Replacements in a minibinder against a phage protein

The target was a phage protein, with the sequence: MSNYNCDYVRRHYDVPAEIGRRVIANGEPGVIMADRGHYIGVILDSDPKKRIRNYHPTWEIQYGEMAEKLPLKRYQVLVAGWDWWDMTNRTIVDVFASTPSQAKYKAYERCEYHDIECMFGFKVRRA

The starting minibinder had the sequence: QKERLQFINLNPELIDENGEEEQEAVAVVYPEDSPESRQRVLERLREVLKEMGYSDEEIEALLRQ

Predicted starting complex, target first:
Amino acid sequence: MSNYNCDYVRRHYDVPAEIGRRVIANGEPGVIMADRGHYIGVILDSDPKKRIRNYHPTWEIQYGEMAEKLPLKRYQVLVAGWDWWDMTNRTIVDVFASTPSQAKYKAYERCEYHDIECMFGFKVRRA
Amino acid sequence: QKERLQFINLNPELIDENGEEEQEAVAVVYPEDSPESRQRVLERLREVLKEMGYSDEEIEALLRQ
Repeated sequence: MSNYNCDYVRRHYDVPAEIGRRVIANGEPGVIMADRGHYIGVILDSDPKKRIRNYHPTWEIQYGEMAEKLPLKRYQVLVAGWDWWDMTNRTIVDVFASTPSQAKYKAYERCEYHDIECMFGFKVRRA
Repeated sequence: QKERLQFINLNPELIDENGEEEQEAVAVVYPEDSPESRQRVLERLREVLKEMGYSDEEIEALLRQ
């Protein structure tokens, strides 16, 4: 991918944008959590739903240090073992994670299918 | 400890994490770290993906991830 981890924003706007970096966006503290092309995606500390909101990279943004801990979001992960393609036999796992990839790994660790099967179906969404 | 786990994404990453969009994937756990073992598992995965309606071209693209 030609634009990854806010690379376009760093090159074009000459700011230290990076996923995981703390910011003060329009006076509110938060963490950059998404690359939105010309914008940065920020989760504000004050938002109990941990929504990602788009901000212009140079409009009232103060860039801080990399966060020690990333915001956790609630994911629902459906896991199915053999015959996973039709999801007939499935387990629903609720996990807190920072990314969909992390959520999949956490759900994998909690499901018993990894001890029984060699292929598993996964569906991940914000809950 | 060596991990023999691979996630293969069946659709693009979650573009709208604020919405109801779902990421679909398959986890593959290889029983042994050998080309023969991996080939057997992948052949089985190809058969399942065909059953799900994926074309041969789509399947090869997914497996190249």

All structures and outcomes were computed rather than measured, with each effect judged by comparing predicted interfaces.

The first candidate combined Ile15→Phe, Val26→Ala and Leu45→Met in the binder and was predicted to be strongly deleterious. Val26, on the second strand, and Leu45, on the first helix, had both rested against the target's Trp84, with Leu45 also reaching its Met119; loop residue Ile15 had no steady contact. The hydrophobic patch may have been disturbed, but there was no reliable model of the complex to confirm it.

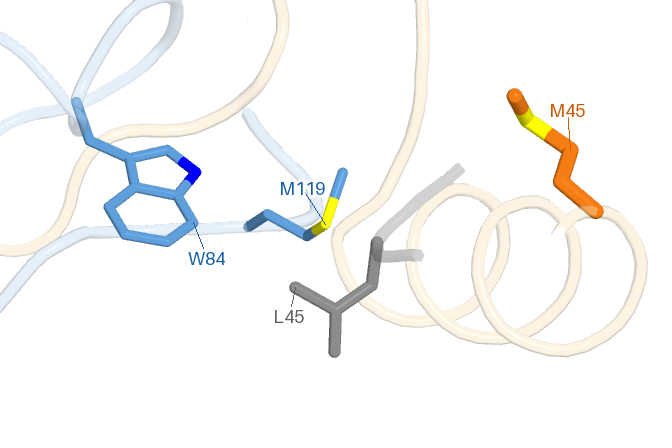
Leu45→Met laid onto the earlier pose beside Trp84 and Met119, with the old side chain gray, the new one orange and target residues blue. Throughout, dashed lines are the polar contacts of just the one model drawn; only those that persist from model to model count as bonds in the text.

Ala25→Tyr, on the second strand, was predicted to be beneficial. Alanine had offered only a backbone hydrogen bond to the target's Phe122. Tyrosine kept that bond and laid its ring against the target's Ser101, Lys104, Phe122 and Val124, apparently filling space between a helix and a strand that a methyl group could not. This became the running best.

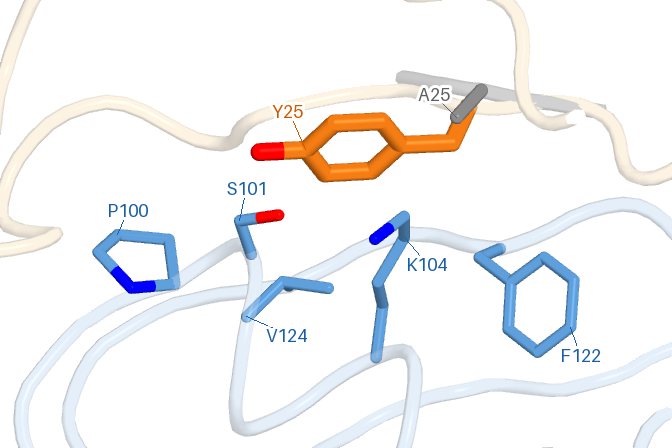
Ala25→Tyr among target residues Ser101, Lys104, Phe122 and Val124.

Glu3→Tyr, Glu20→Asp and Gln23→Gly together were predicted to destabilize the complex severely. Of the old residues, Gln23 on the second strand had been most involved, touching the target's Pro100 and pairing with the backbone of its Val124. The candidate could not be placed with confidence, and no single replacement could be blamed.

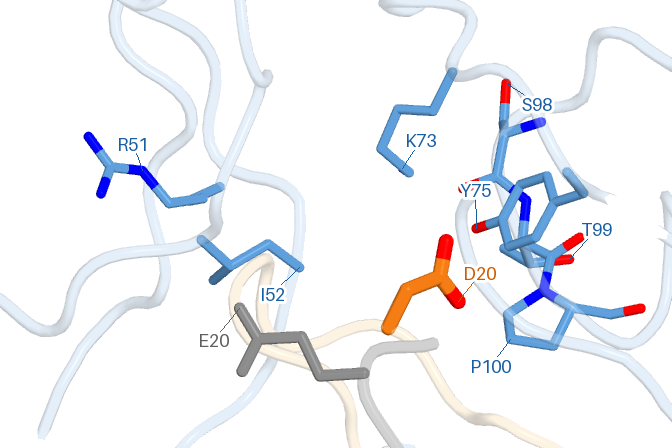
Glu20→Asp laid onto the earlier pose near target residues Arg51, Ile52, Lys73 and Tyr75.

On its own, Glu20→Asp was predicted to be neutral. The loop glutamate had only grazed the target's Arg51, and the shorter aspartate kept the charge without finding a steady partner. A new salt bridge from the binder's Glu22 to the target's Arg125 brought no evident advantage, and the running best stood.

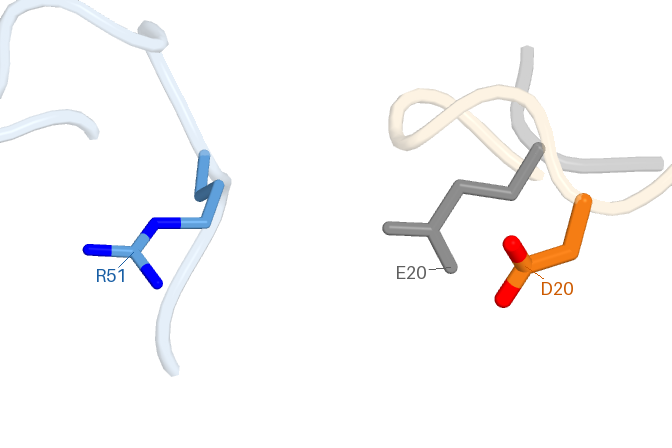
Glu20→Asp near the target's Arg51.

The next candidate carried Glu22→Gln, Glu24→Tyr and Ala27→Val, all on the second strand, and was far inferior by the score. Both glutamates had lain against the target's Lys123, while Ala27 sat against its Tyr108 and Phe122. No dependable pose emerged, but removing acids beside a lysine or crowding a branched side chain against aromatic rings could each have been costly.

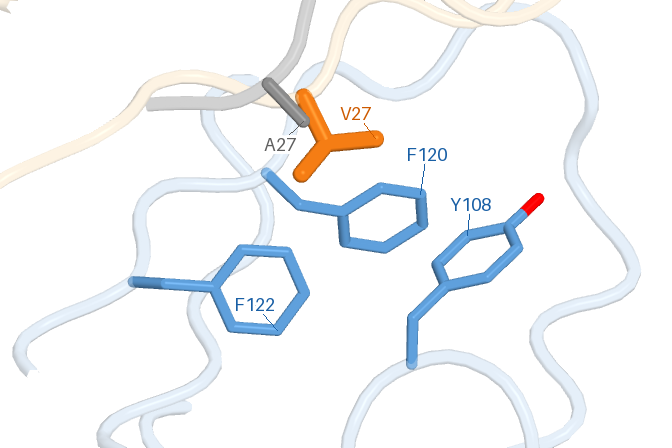
Ala27→Val beside target residues Tyr108, Phe120 and Phe122.

Tyr25→Ser with Glu47→Val and Glu51→Lys was predicted to be highly damaging. The two glutamates, on the first helix, had no lasting contact with the target, so loss of the well-packed tyrosine ring was the likeliest cause. The new pose was too uncertain to check this.

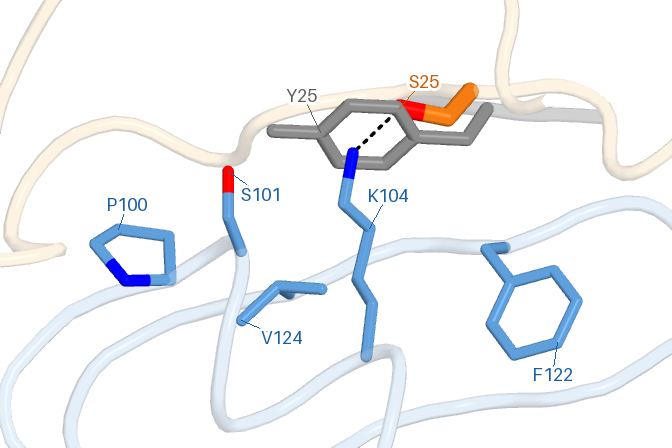
Tyr25→Ser among target residues Ser101, Lys104, Phe122 and Val124.

Combining Glu3→Tyr, Glu20→Asp and Val29→Ile was predicted to stabilize the complex. On the first strand, Glu3 had lacked a steady partner, whereas tyrosine lay against the target's Asp115 and Ile116 and hydrogen-bonded to the Asp115 backbone. It also removed a negative charge near an acidic loop. On the second strand, isoleucine kept valine's packing and backbone bond with the target's Cys118, and the larger side chain also reached its Tyr108 and Phe120. Asp20 merely brushed the target's Arg125 and had been neutral alone, so the gain probably came from one or both of the others. All three were carried forward.

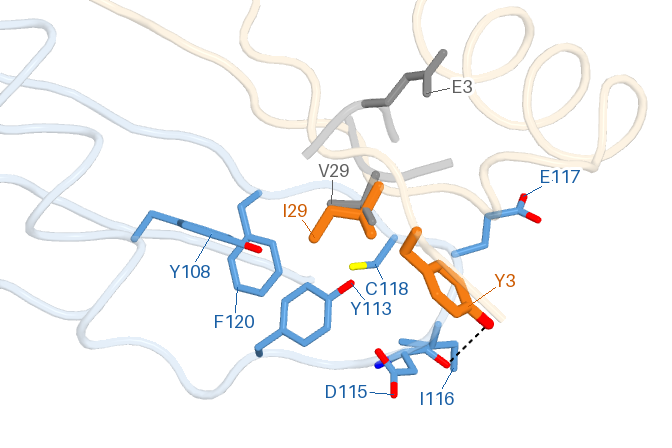
Val29→Ile and Glu3→Tyr with target residues Tyr108, Asp115, Ile116, Cys118 and Phe120.

Against this new running best, Glu22→Ala, Tyr25→Gln and Val26→Leu were predicted to be strongly deleterious. Glu22 had touched the target's Lys123 and Val26 its Trp84, while Tyr25 by now also reached the target's Pro100 and hydrogen-bonded to its Ser101 backbone. A flexible, polar glutamine was presumably a poor substitute for that ring, though the candidate had no trustworthy placement.

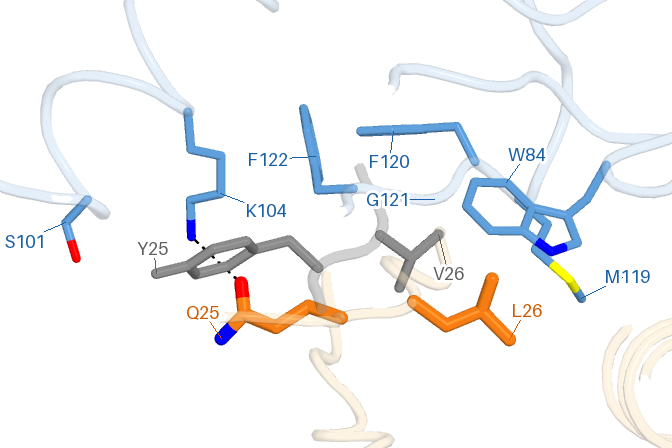
Tyr25→Gln and Val26→Leu near target residues Trp84, Lys104, Met119 and Phe122.

The single reversion Tyr25→Ala was predicted to destabilize the complex greatly. Alanine retained the backbone bond to the target's Phe122 and still touched its Lys104, but lost the packing with Pro100, Ser101, Phe122 and Val124 and the hydrogen bond to Ser101. With the backbone pairing intact at this position, the comparison isolated the value of the tyrosine side chain.

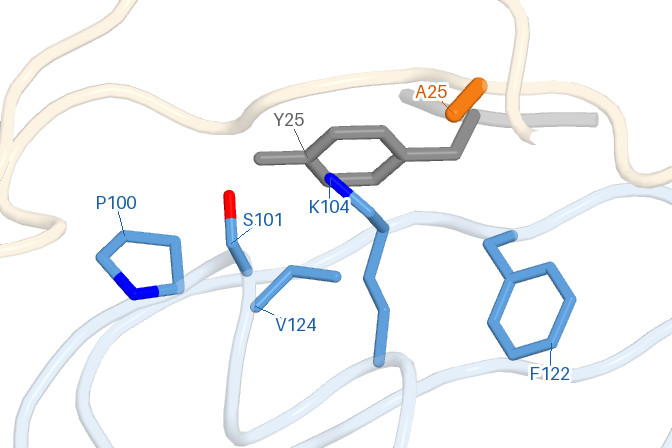
Tyr25→Ala among target residues Pro100, Ser101, Lys104, Phe122 and Val124.

A candidate with Tyr3→Glu, Tyr25→Ser and Val26→Ile was much inferior by the score. It gave up two packed rings and returned an acid to the position that had touched the target's Asp115. Either change could have hurt, but without a credible pose their shares and that of Ile26 remained unknown.

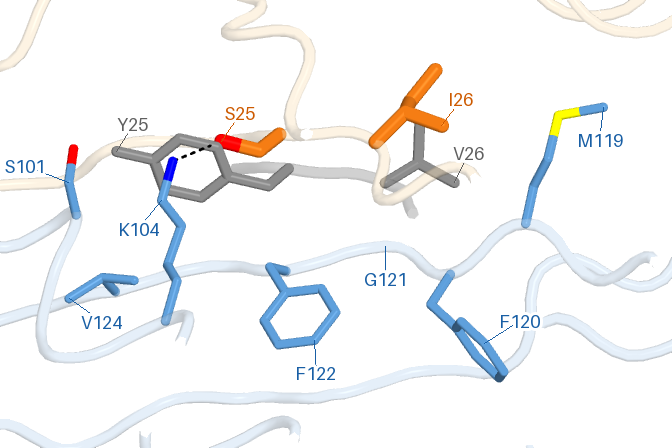
Tyr25→Ser and Val26→Ile near target residues Ser101, Lys104, Met119 and Phe122.

Leu5→Val, Tyr25→Ser and Val26→Ile were predicted to be very damaging as a set. Serine formed a hydrogen bond to the target's Lys104 but replaced none of the ring's packing. Position 26 exchanged the target's Trp84 for its Met119, and the binder's Leu45 and Val48 also lost Trp84. On the first strand, Val5 kept leucine's contact with the target's Tyr108 and added Tyr105. The new contacts apparently could not make up for the hydrophobic surface surrendered.

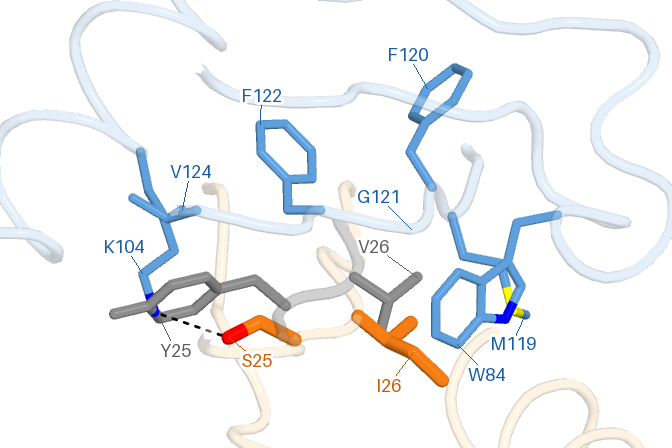
Tyr25→Ser and Val26→Ile with target residues Trp84, Lys104, Met119 and Phe122.

Phe7→Tyr, on the first strand, was predicted to be severely deleterious. Phenylalanine had nestled among the target's Lys104, Tyr105, Tyr108 and Phe122, and with just one added hydroxyl the binder could no longer be positioned reliably. The site probably lacked either room for that group or a hydrogen-bonding partner to offset its burial.

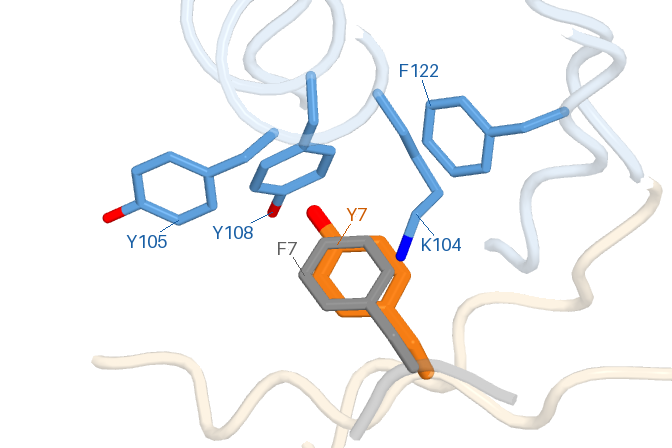
Phe7→Tyr among target residues Lys104, Tyr105, Tyr108 and Phe122.

Next came Glu22→Phe, Val26→Met and Ile29→Tyr, which were predicted to destabilize the complex sharply. All three enlarged second-strand side chains that already touched the target. Tyrosine may have been too big for the space isoleucine filled among the target's Tyr108, Cys118 and Phe120, although the new contacts could not be established.

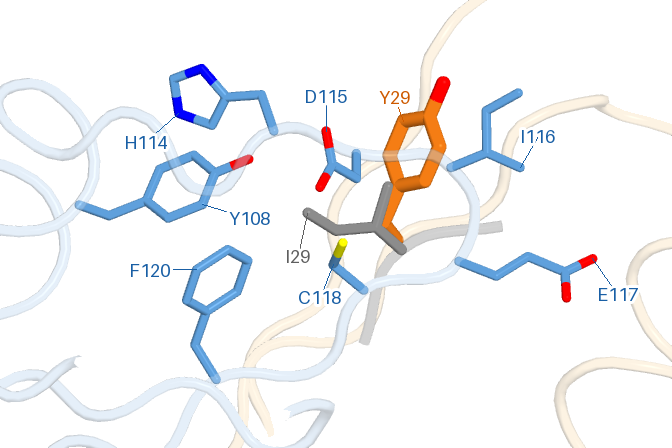
Ile29→Tyr near target residues Tyr108, Ile116, Cys118 and Phe120.

With Ala27→Leu, Arg44→Gly and Leu45→Gly, the design was far inferior by the score. The glycines removed two side chains that had covered the target's Met119, and consecutive glycines tend to weaken a helix. Leucine also demanded more room where Ala27 had met the target's Phe122. Both explanations were plausible, and the pose was too doubtful to separate them.

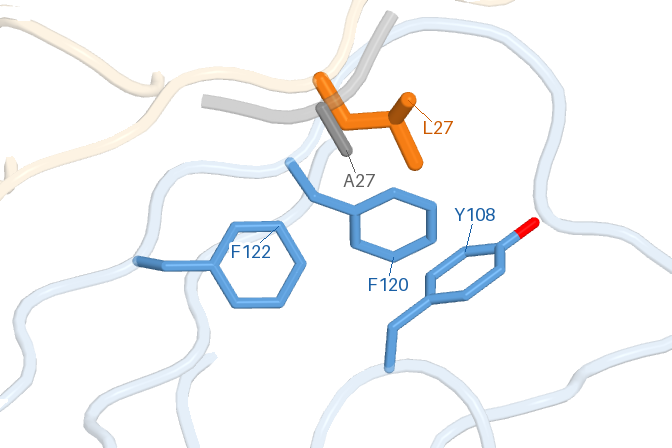
Ala27→Leu beside target residues Tyr108, Phe120 and Phe122.

Val41→Ile, on the first helix, was predicted to be tolerated, with essentially no change. Valine had touched the target's Glu117, and isoleucine extended this to Cys118 and Met119. The contacts did not explain why the extra packing earned nothing, and the replacement was not kept.

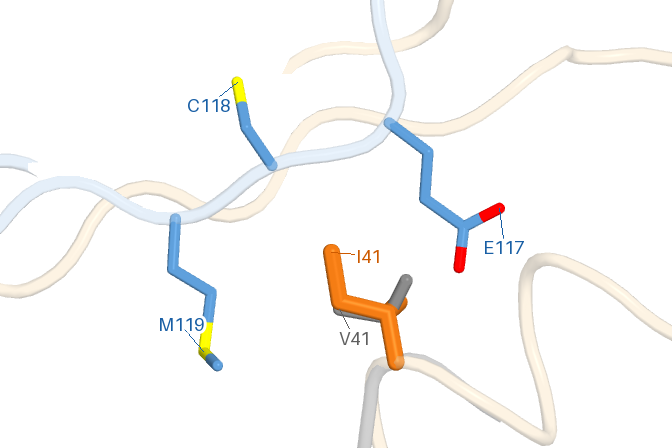
Val41→Ile against target residues Glu117, Cys118 and Met119.

Arg4→Lys, Gln23→Gly and Pro35→Glu together were predicted to be advantageous. Position 4 on the first strand and position 35 on the first helix had no steady target contact before or after. Glycine kept the backbone bond to the target's Val124 but gave up the contact with its Pro100. The pose shifted, and in the binder's loop Ile15 met the target's Tyr4 while Asp16 hydrogen-bonded to its Thr99; a few contacts were lost, including that of the binder's Phe7 with the target's Phe122. Glycine's flexibility may have let the loop settle, but it was never tested alone and had also appeared in a much poorer candidate, so any benefit would depend on context. All three entered the running best.

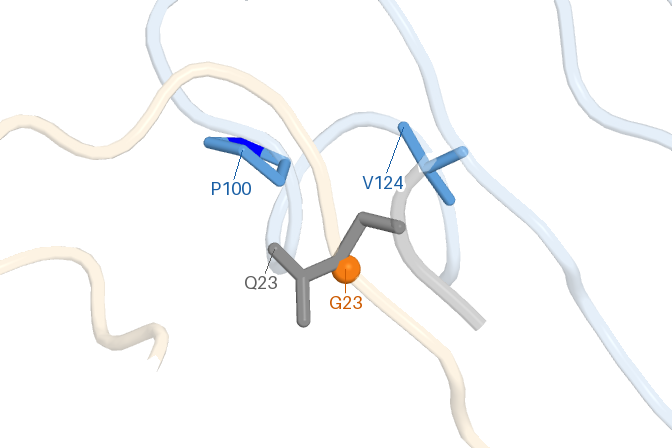
Gln23→Gly near target residues Pro100 and Val124.

The combination of Asp16→Gly, Glu21→Asp and Val41→Asp was predicted to be deleterious. Glycine lost the hydrogen bonds from Asp16 to the target's Thr99 and Ser101 backbone. Further along the loop, the shorter Asp21 kept its backbone bond to the target's Arg126 but lost the salt bridge to it and the contact with Ile52. Asp41 put a negative charge close to the target's Glu117, which also lost its hydrogen bond with the binder's Ser37. Gains elsewhere, including a salt bridge from the binder's Asp20 to the target's Lys73, evidently did not compensate.

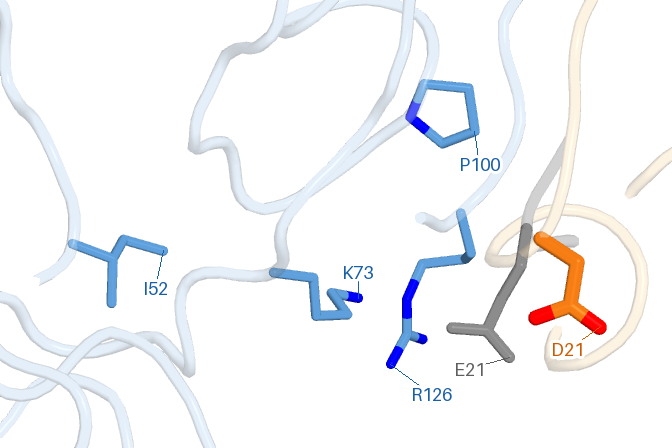
Glu21→Asp near target residues Ile52, Lys73, Pro100 and Arg126.

Phe7→Gln, Asp16→His and Glu17→Leu were predicted to be highly damaging. Glutamine put a polar amide where the ring had met the target's Lys104, Tyr105 and Tyr108, and histidine may not have reproduced aspartate's hydrogen bonds. Glu17, in the loop, had lain against the target's Tyr4 and paired with its Asn5 backbone. No convincing arrangement was found, leaving the cause unresolved.

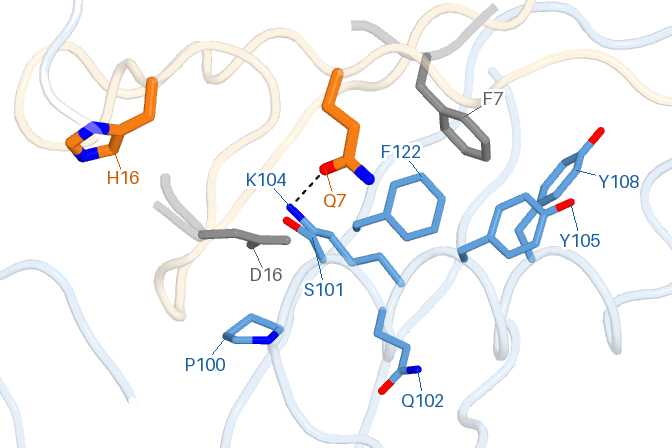
Phe7→Gln and Asp16→His with target residues Ser101, Lys104, Tyr105 and Tyr108.

A candidate bearing Asp16→Asn, Glu22→Asp and Ile29→Thr was predicted to destabilize the complex strongly. Asparagine, though similar in shape to aspartate, lost hold of the target's Thr99 and Ser101, and neighboring loop residues lost contacts with its Tyr4 and Asn5. A negative charge may matter here, since it suits the amino-terminal end of the target's helix. Asp22 traded the target's Arg125 for a salt bridge with its Lys123. Thr29 still touched the target's Tyr108 and Phe120 and added hydrogen bonds to its Ile116 and Cys118 backbone, but offered less hydrophobic surface. The loosened loop and the more polar position 29 could both have contributed.

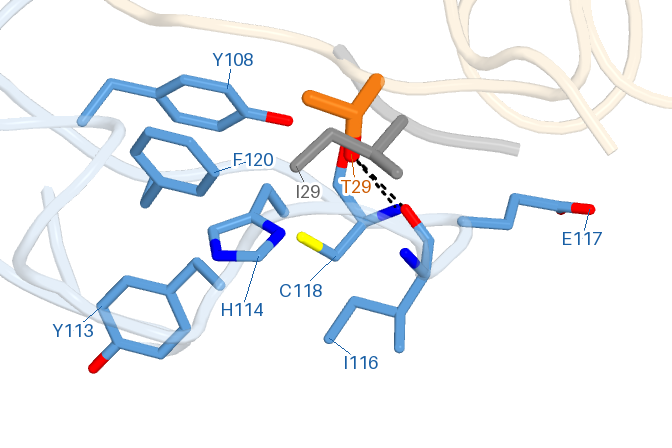
Ile29→Thr among target residues Tyr108, Ile116, Cys118 and Phe120.

The best design overall carried Glu3→Tyr, Arg4→Lys, Glu20→Asp, Gln23→Gly, Ala25→Tyr, Val29→Ile and Pro35→Glu. It was far superior to the start by the score, and its interface was predicted with confidence.

Its sequence was: QKYKLQFINLNPELIDENGDEEGEYVAVIYPEDSEESRQRVLERLREVLKEMGYSDEEIEALLRQ

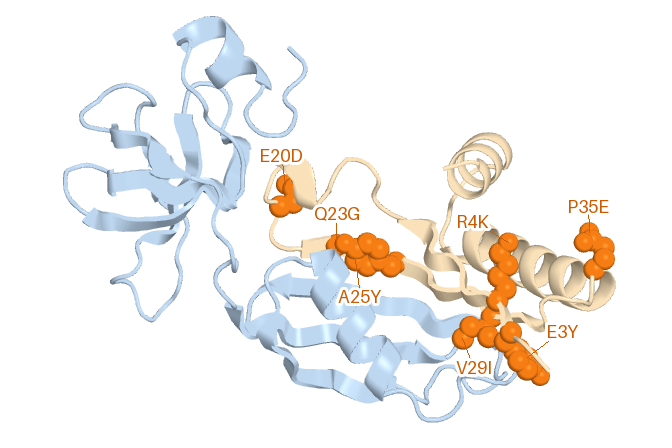
The whole final complex, with the target pale blue, the binder pale orange and side chains that differ from the start as orange spheres.

The predictions favored a binder strand that paired its backbone at positions 23, 25, 27 and 29 with the target's Val124, Phe122, Phe120 and Cys118, supported by closely fitting side chains. The clearest preferences, each isolated by a single replacement, were tyrosine over alanine at 25, bridging the target's helix and strand, and phenylalanine over tyrosine at 7, against that helix. Evidence from combinations favored isoleucine at 29, tyrosine at 3, a small alanine at 27 and valine at 26, along with helix side chains covering the target's Met119 and nearby tryptophans. In the binder's loop, it favored aspartate at 16 beside the target's Thr99, and a glutamate at 21 long enough to reach its Arg126.

The predictions argued against small or flexible polar residues at 25 and added polarity at 7. Less certainly, they disfavored extra bulk at 26 or 27, tyrosine or threonine at 29, glycines in the contacting helix and an acid facing the target's Glu117. Additional contacts did not guarantee a predicted gain, and new hydrogen bonds or salt bridges did not rescue candidates that had given up the ring at 25 or the loop's anchor at 16.